# Mutating a minibinder against a YgjP-like metallopeptidase domain protein

The target is a YgjP-like metallopeptidase domain-containing protein from Actinomycetes: MSAYRDGDKTIVLLPAWLSGEDADEWVSRMLDRLAAKERRRRPTDEGLLERARELSVKYLDGEPDPVSVRWVDNQQHRWGSCTPENGAIRLSTRLKGLPEWVINYVIIHELAHLMVPSHGPEFWALVEQYPKAERARGFLEGFSTAVHTEPEEC

The starting design is a 70-residue minibinder: SPGDRDYVIKVLTPNADGRPEVIAALPVQMSVSPREMRRRLRRFIRENRRRFSPSLVRLLRRIVEAILNQ

Predicted starting complex, target first:
Amino acid sequence: MSAYRDGDKTIVLLPAWLSGEDADEWVSRMLDRLAAKERRRRPTDEGLLERARELSVKYLDGEPDPVSVRWVDNQQHRWGSCTPENGAIRLSTRLKGLPEWVINYVIIHELAHLMVPSHGPEFWALVEQYPKAERARGFLEGFSTAVHTEPEEC
Amino acid sequence: SPGDRDYVIKVLTPNADGRPEVIAALPVQMSVSPREMRRRLRRFIRENRRRFSPSLVRLLRRIVEAILNQ
């Protein structure tokens, strides 16, 4: 193994005897592993599921339990969507680069849809448990207007 | 977690028995600016000039830059 965990640090073992083609191959494998680790810390598919479960526990009493949360490129008219029957949540890649508290709102919105399919009083009572819900909704409405994106409908 | 992004690069060479031995280590901490980290890398390379091949120096630079670009 070329890398391992030691407490909260990652140890990278770099062999001094590598040269030529062996060194290039070693670097390629190591760079791939570092990129995979950073994708876990960024809002990647793997990190999204963990994040959604944390938000479920923190704001929704842990009741919604998503099976998958993925970035998708084919949602031009919606920020997020869900399929309650299989616990799948999808987030538009247009959210990448927006503030984390905005992305959290979209995740919480879709988590609430796993419990309540329509936008009635029960739904909003769940979503409003997130303290930044109103601010995040206003942000997305303003952002959508500036880029001519229709407001999300689940 | 603050430390989850931190690294330690340990340079290995075979000892007299042919087993791997750590001869130098470089902490790469995300709490340190990229500019300061690059300065620490230059010092680390200089201090180990007699033990590090040019190939190893290139590998070190590539790994540190990959970590810093996360």

The site includes a target strand (K9 to P15), the loop after it, and a helix face running from A23 to R41. The binder pairs its first strand with the target strand and lays its second helix against nearby hydrophobic residues.

All structures and binding outcomes here are computational predictions, not measurements. Each mutant is built on and compared with the current lead, initially the starting design.

## R5Y

Binder loop residue R5 forms a salt bridge with target E38 but sits against the like-charged R41. What does tyrosine do here?

Predicted binding is unchanged, and the mutation is not kept. Y5 touches target K9 instead, while binder D4 loses its bonds to target R5 and K37. Relief from repulsion may offset the lost attractions.

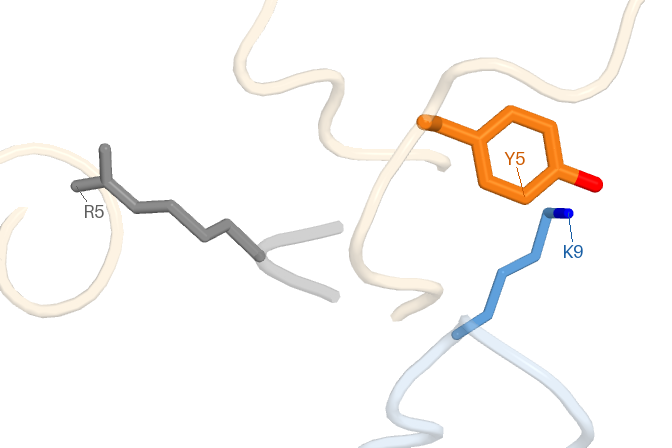
R5Y near target K9, with the old side chain gray, the new one orange and target residues blue. The close-ups each come from a single predicted structure, whose polar contacts are dashed; only those that persist from model to model count as bonds in the text.

## Y7D, K10F and V11D

On the binder strand, Y7 rests against target T10, V12 and L34, K10 against I11 and L13, and V11 grazes L14 and A16. How do Y7D, K10F and V11D fare?

They are expected to reduce affinity and are dropped. No reliable pose emerges, though putting aspartates beside hydrophobic surface is a plausible cost.

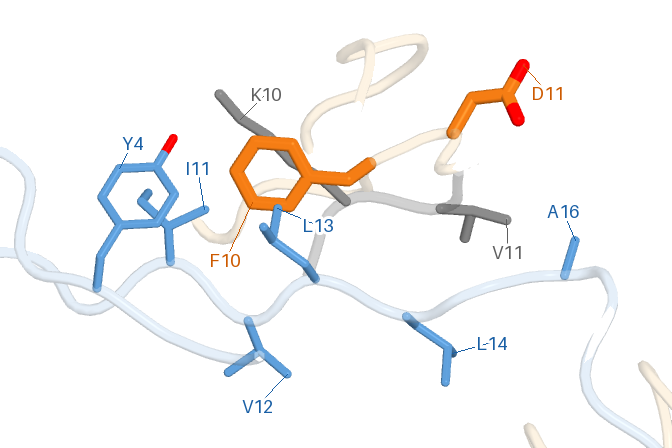
K10F and V11D overlaid on the earlier pose, near target I11, L13, L14 and A16.

## R5L, V8Y and V11W

Binder R5 pairs with target E38, V8 lies against I11, and V11 skims L14 and A16. What if they become leucine, tyrosine and tryptophan?

The result is a predicted loss, so the current lead stays. The pose is uncertain, but bulky rings might hinder strand pairing.

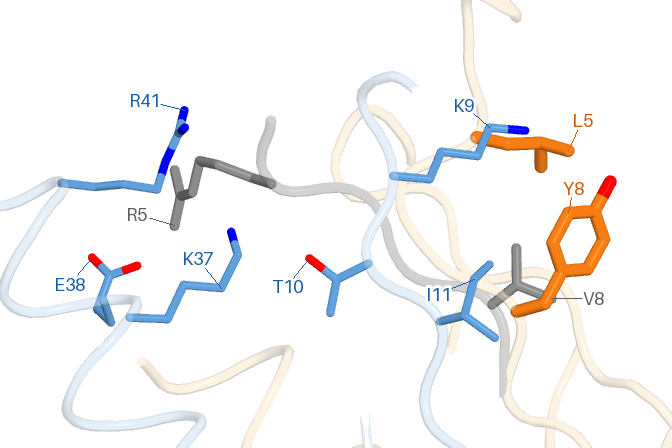
V8Y and R5L overlaid on the earlier pose, near target K9, I11, E38 and R41.

## K10Y

Binder K10 lies across target I11 and L13, with backbone hydrogen bonds to V12 and L14. What happens with tyrosine here alone?

It is predicted to impair binding and is set aside. The mutant cannot be placed with confidence; perhaps a slim, flexible side chain fits here better than a ring.

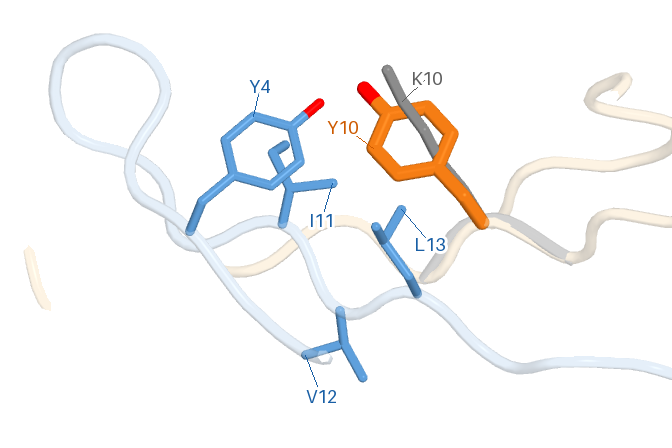
K10Y overlaid on the earlier pose, near target Y4, I11, V12 and L13.

## S1T

Binder S1 makes no lasting contact with the target. Does threonine make a difference?

The mutation is predicted to be neutral and is not kept. T1 is equally unengaged, which probably explains why.

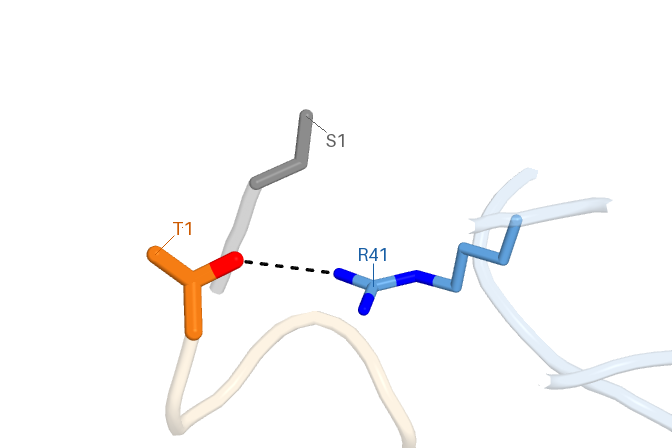
S1T with target R41, the old binder overlaid on the new pose.

## V8D

Binder V8 touches target I11 and hydrogen-bonds through its backbone to T10 and V12. How does aspartate compare?

Predicted binding holds level, so V8 stays. D8 keeps those contacts and adds a salt bridge to target K9, which may compensate for giving up a good strand-forming residue.

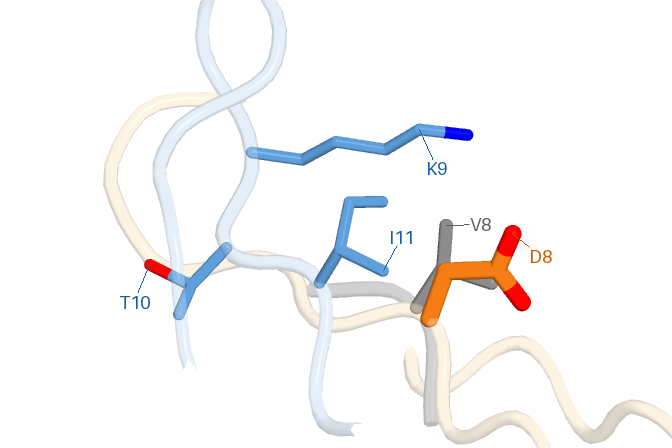
V8D beside target K9, T10 and I11.

## D4E, K10Q and L12V

Binder D4 bonds to target R5 and K37, K10 covers I11 and L13, and L12 meets L13 and W17. What follows from D4E, K10Q and L12V?

Affinity is expected to stay about the same, and none is adopted. E4 forms a salt bridge with target R41, Q10 reproduces the lysine's contacts, and binder V12 loses side-chain packing but retains its backbone bonds. Position 10 apparently does not require a charge.

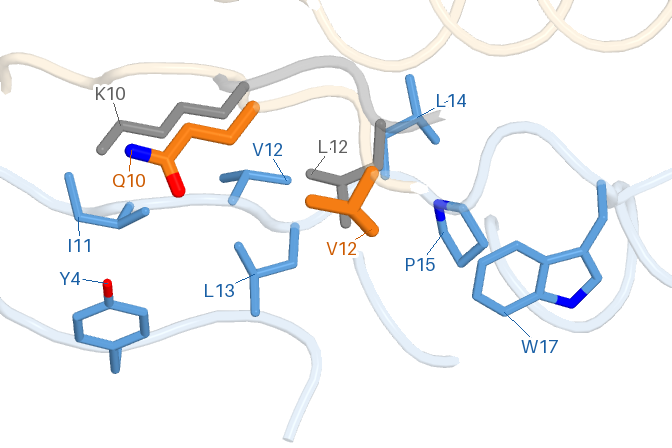
K10Q and L12V beside target I11, L13 and W17.

## L56R

L56, on the binder's second helix, sits against target L14 and A16. What does arginine do there?

It is predicted to be deleterious and is dropped. There is no dependable pose, but a long, charged side chain probably suits this nonpolar patch poorly.

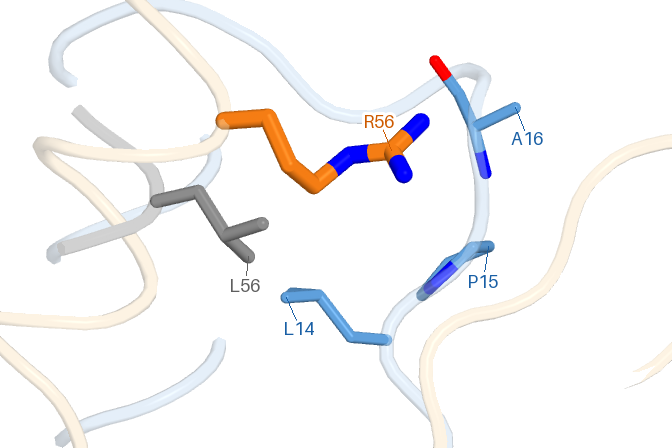
L56R beside target L14, P15 and A16.

## G3S, T13G and D17Q

Binder G3 brushes target D8 and K9, T13 brushes A16 and W17, and D17 has no regular partner. Do G3S, T13G and D17Q matter?

Together they are predicted to be neutral, and the current lead stands. The mutated positions remain peripheral, a likely reason, although binder R58 gains a salt bridge to target D24.

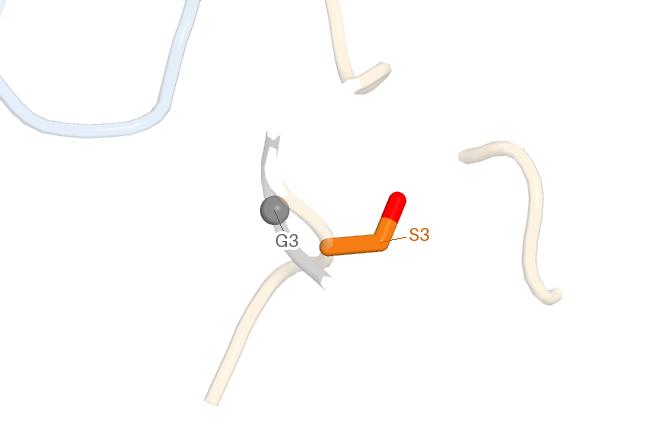
G3S, with the old binder overlaid on the new pose.

## L56V

Back at target L14 and A16, what if binder L56 becomes valine?

This brings a large predicted gain, and the mutant becomes the current lead. V56 touches the same residues, but its neighbours adjust: binder S55 reaches target S19, L59 reaches W26, and R58 replaces R62 in the salt bridge to D24. The shorter hydrophobic side chain may let the helix settle more snugly.

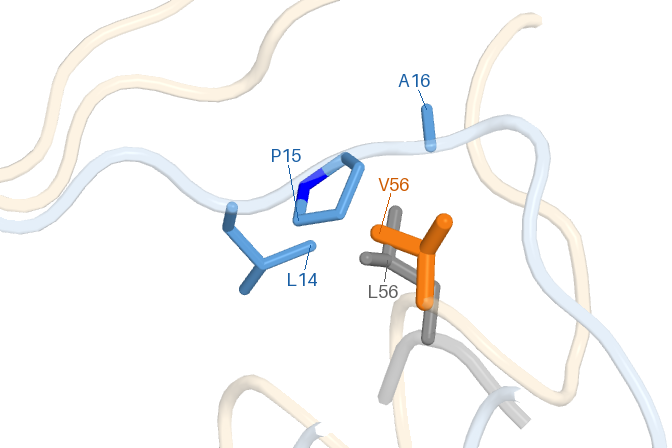
L56V beside target L14, P15 and A16.

## G3S, E21R and L59R

Binder G3 grazes target D8 and K9, E21 has no stable contact, and helix residue L59 leans on L14, A23, W26 and V27. What comes of G3S, E21R and L59R?

Predicted binding is improved, and all three join V56 in the current lead. R59 keeps the leucine's contacts and hydrogen-bonds to the backbone of target P15 and L18. S3 hydrogen-bonds to target D8, while R21 stays unengaged.

Arginine seems to suit position 59 because its hydrocarbon stem covers nonpolar surface while its tip reaches backbone oxygens. Still, this mutant cannot separate the three contributions.

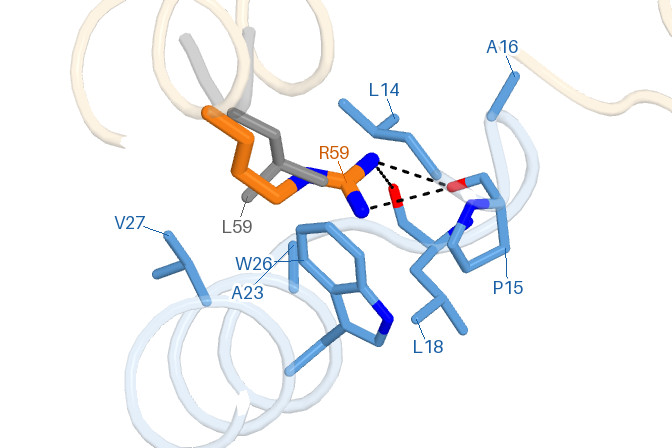
L59R among target L14, P15, L18, A23, W26 and V27.

## I9W, L12W and Q70W

Binder I9 contacts target V12 and L14, L12 contacts L13 and W17, and the terminal Q70 touches E38. What if all become tryptophan?

Affinity is expected to fall sharply, so none is kept. No trustworthy pose results; crowding along the paired strands is one possible cause.

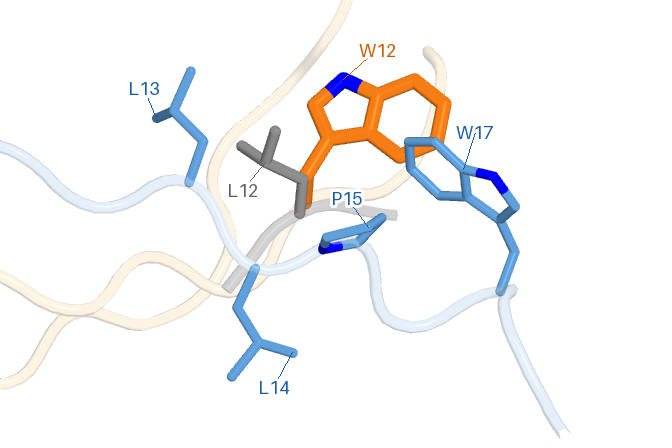
L12W overlaid on the earlier pose, near target L13, L14, P15 and W17.

## P14A, R59A and L60V

Binder P14 rests on target W17, R59 spans the target's strand, loop and helix, and L60 touches L14. How do the smaller side chains of P14A, R59A and L60V compare?

They give a large predicted loss and are discarded. The pose shifts, all three positions disengage, and binder I9 leaves target V12 and L14. Trimming them together probably removes too much packing surface.

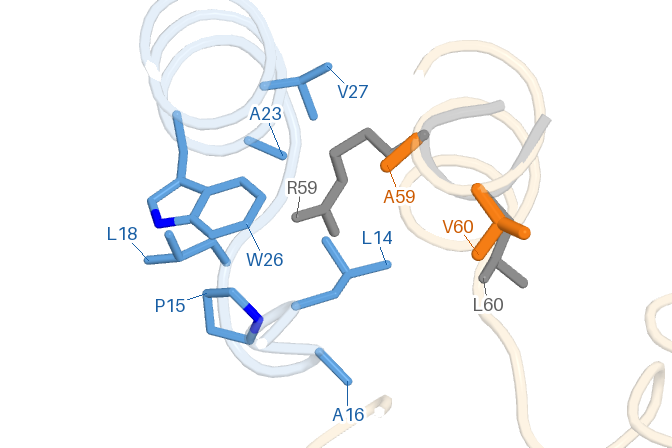
R59A and L60V near target L14, P15, L18, W26 and V27.

## L12A, V56S and R62V

Binder L12 meets target L13 and W17, V56 meets L14 and A16, and R62 lies against V27. What is the effect of L12A, V56S and R62V?

Predicted binding is greatly reduced, leaving the current lead in place. In a shifted pose, A12 pairs with target T10, S56 hydrogen-bonds to target Y4 and D6, and V62 touches F143. Losing hydrophobic anchors may let the binder slide.

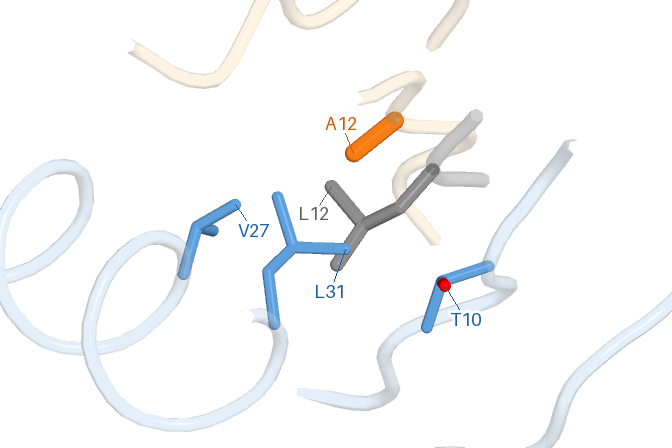
L12A with target T10, V27 and L31, the old binder overlaid on the new pose.

## D4E, V8I and K10Y

Binder D4 now only skims target R5, D8 and K37, while V8 and K10 pair with the target strand and touch I11. What do D4E, V8I and K10Y do together?

They are predicted to impair binding severely and are dropped. The binder adopts another pose, with I8 pairing to target L14 and Y10 to V12. K10Y is a reasonable suspect, given its predicted loss alone in the starting design.

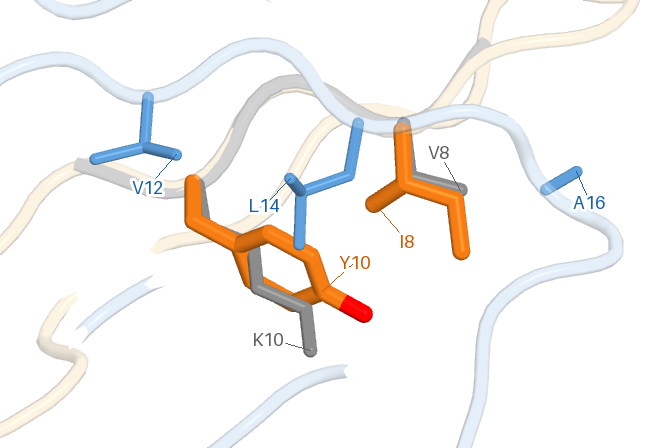
K10Y and V8I with target V12, L14 and A16, the old binder overlaid on the new pose.

## D4Y, R5K and R59K

Binder D4 sits at the interface rim, R5 lies near target R41 and R42, and R59 bonds to target P15 and L18. How do D4Y, R5K and R59K fare?

The set is predicted to be strongly deleterious and is not kept. Binder Y4 touches target R5, and K5 disengages. K59 still reaches target L14, P15 and V27 but loses L18, A23 and W26. Lysine may be unable to match arginine's branched hydrogen bonding, though the loop mutations could also contribute.

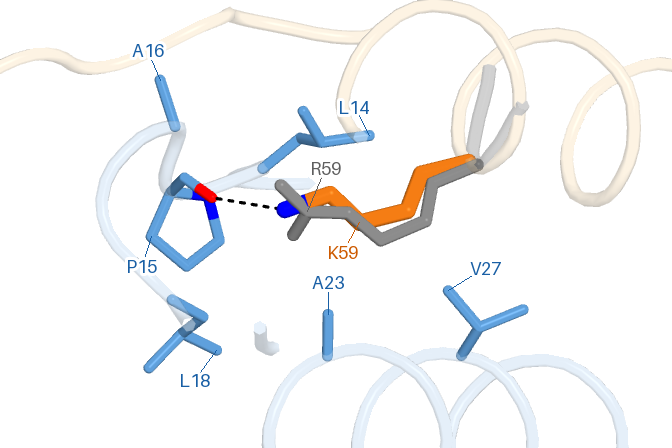
R59K with target L14, P15, L18 and V27, the old binder overlaid on the new pose.

## S3H, I9M and V56W

Binder S3 bonds to target D8, I9 touches V12 and L14, and V56 touches L14 and A16. What happens with S3H, I9M and V56W?

They are expected to reduce affinity greatly, and the current lead stays. The binder docks differently: H3 has no steady partner, M9 meets target I11 and L13, and W56 moves to target D6 and K9 through I11. Tryptophan is plausibly too large for the valine's niche.

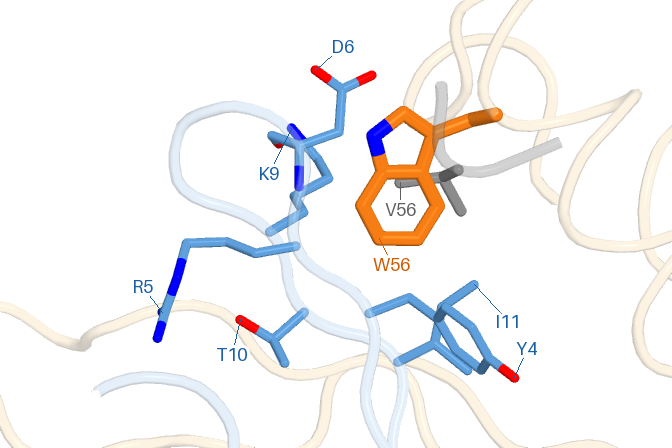
V56W with target D6, K9, T10 and I11, the old binder overlaid on the new pose.

## The resulting design

The best design overall carries G3S, E21R, L56V and L59R, and its predicted binding is far better than the start's: SPSDRDYVIKVLTPNADGRPRVIAALPVQMSVSPREMRRRLRRFIRENRRRFSPSVVRRLRRIVEAILNQ

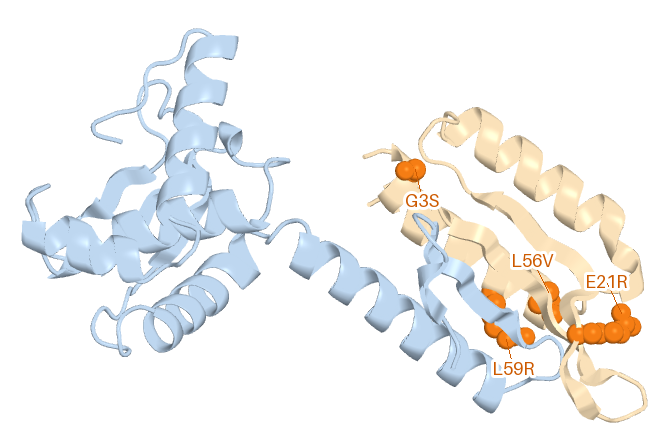
The final complex, with the target pale blue, the binder pale orange and side chains that differ from the start as orange spheres.

## What this target wants

The predictions favor a binder whose residues 6, 8, 10 and 12 pair backbone to backbone with target T10 through A16. Binder Y7, I9, L12 and P14 add hydrophobic cover. Position 8 accepts valine or aspartate, and position 10 appears to prefer a flexible lysine or glutamine.

On the binder helix, the clearest preference is a small hydrophobic residue at 56, with valine well ahead of leucine against target L14 and A16. Arginine appears favored at 59, where it combines packing with hydrogen bonds to the target backbone, although it is never tested alone. Binder L60 and I63 complete the nonpolar face.

The predictions argue against a ring at binder position 10 and arginine at 56. With less certainty, since the mutations come in groups, they also disfavor loading the strand with bulky aromatics, putting serine or tryptophan at 56, and shortening 59 and 60.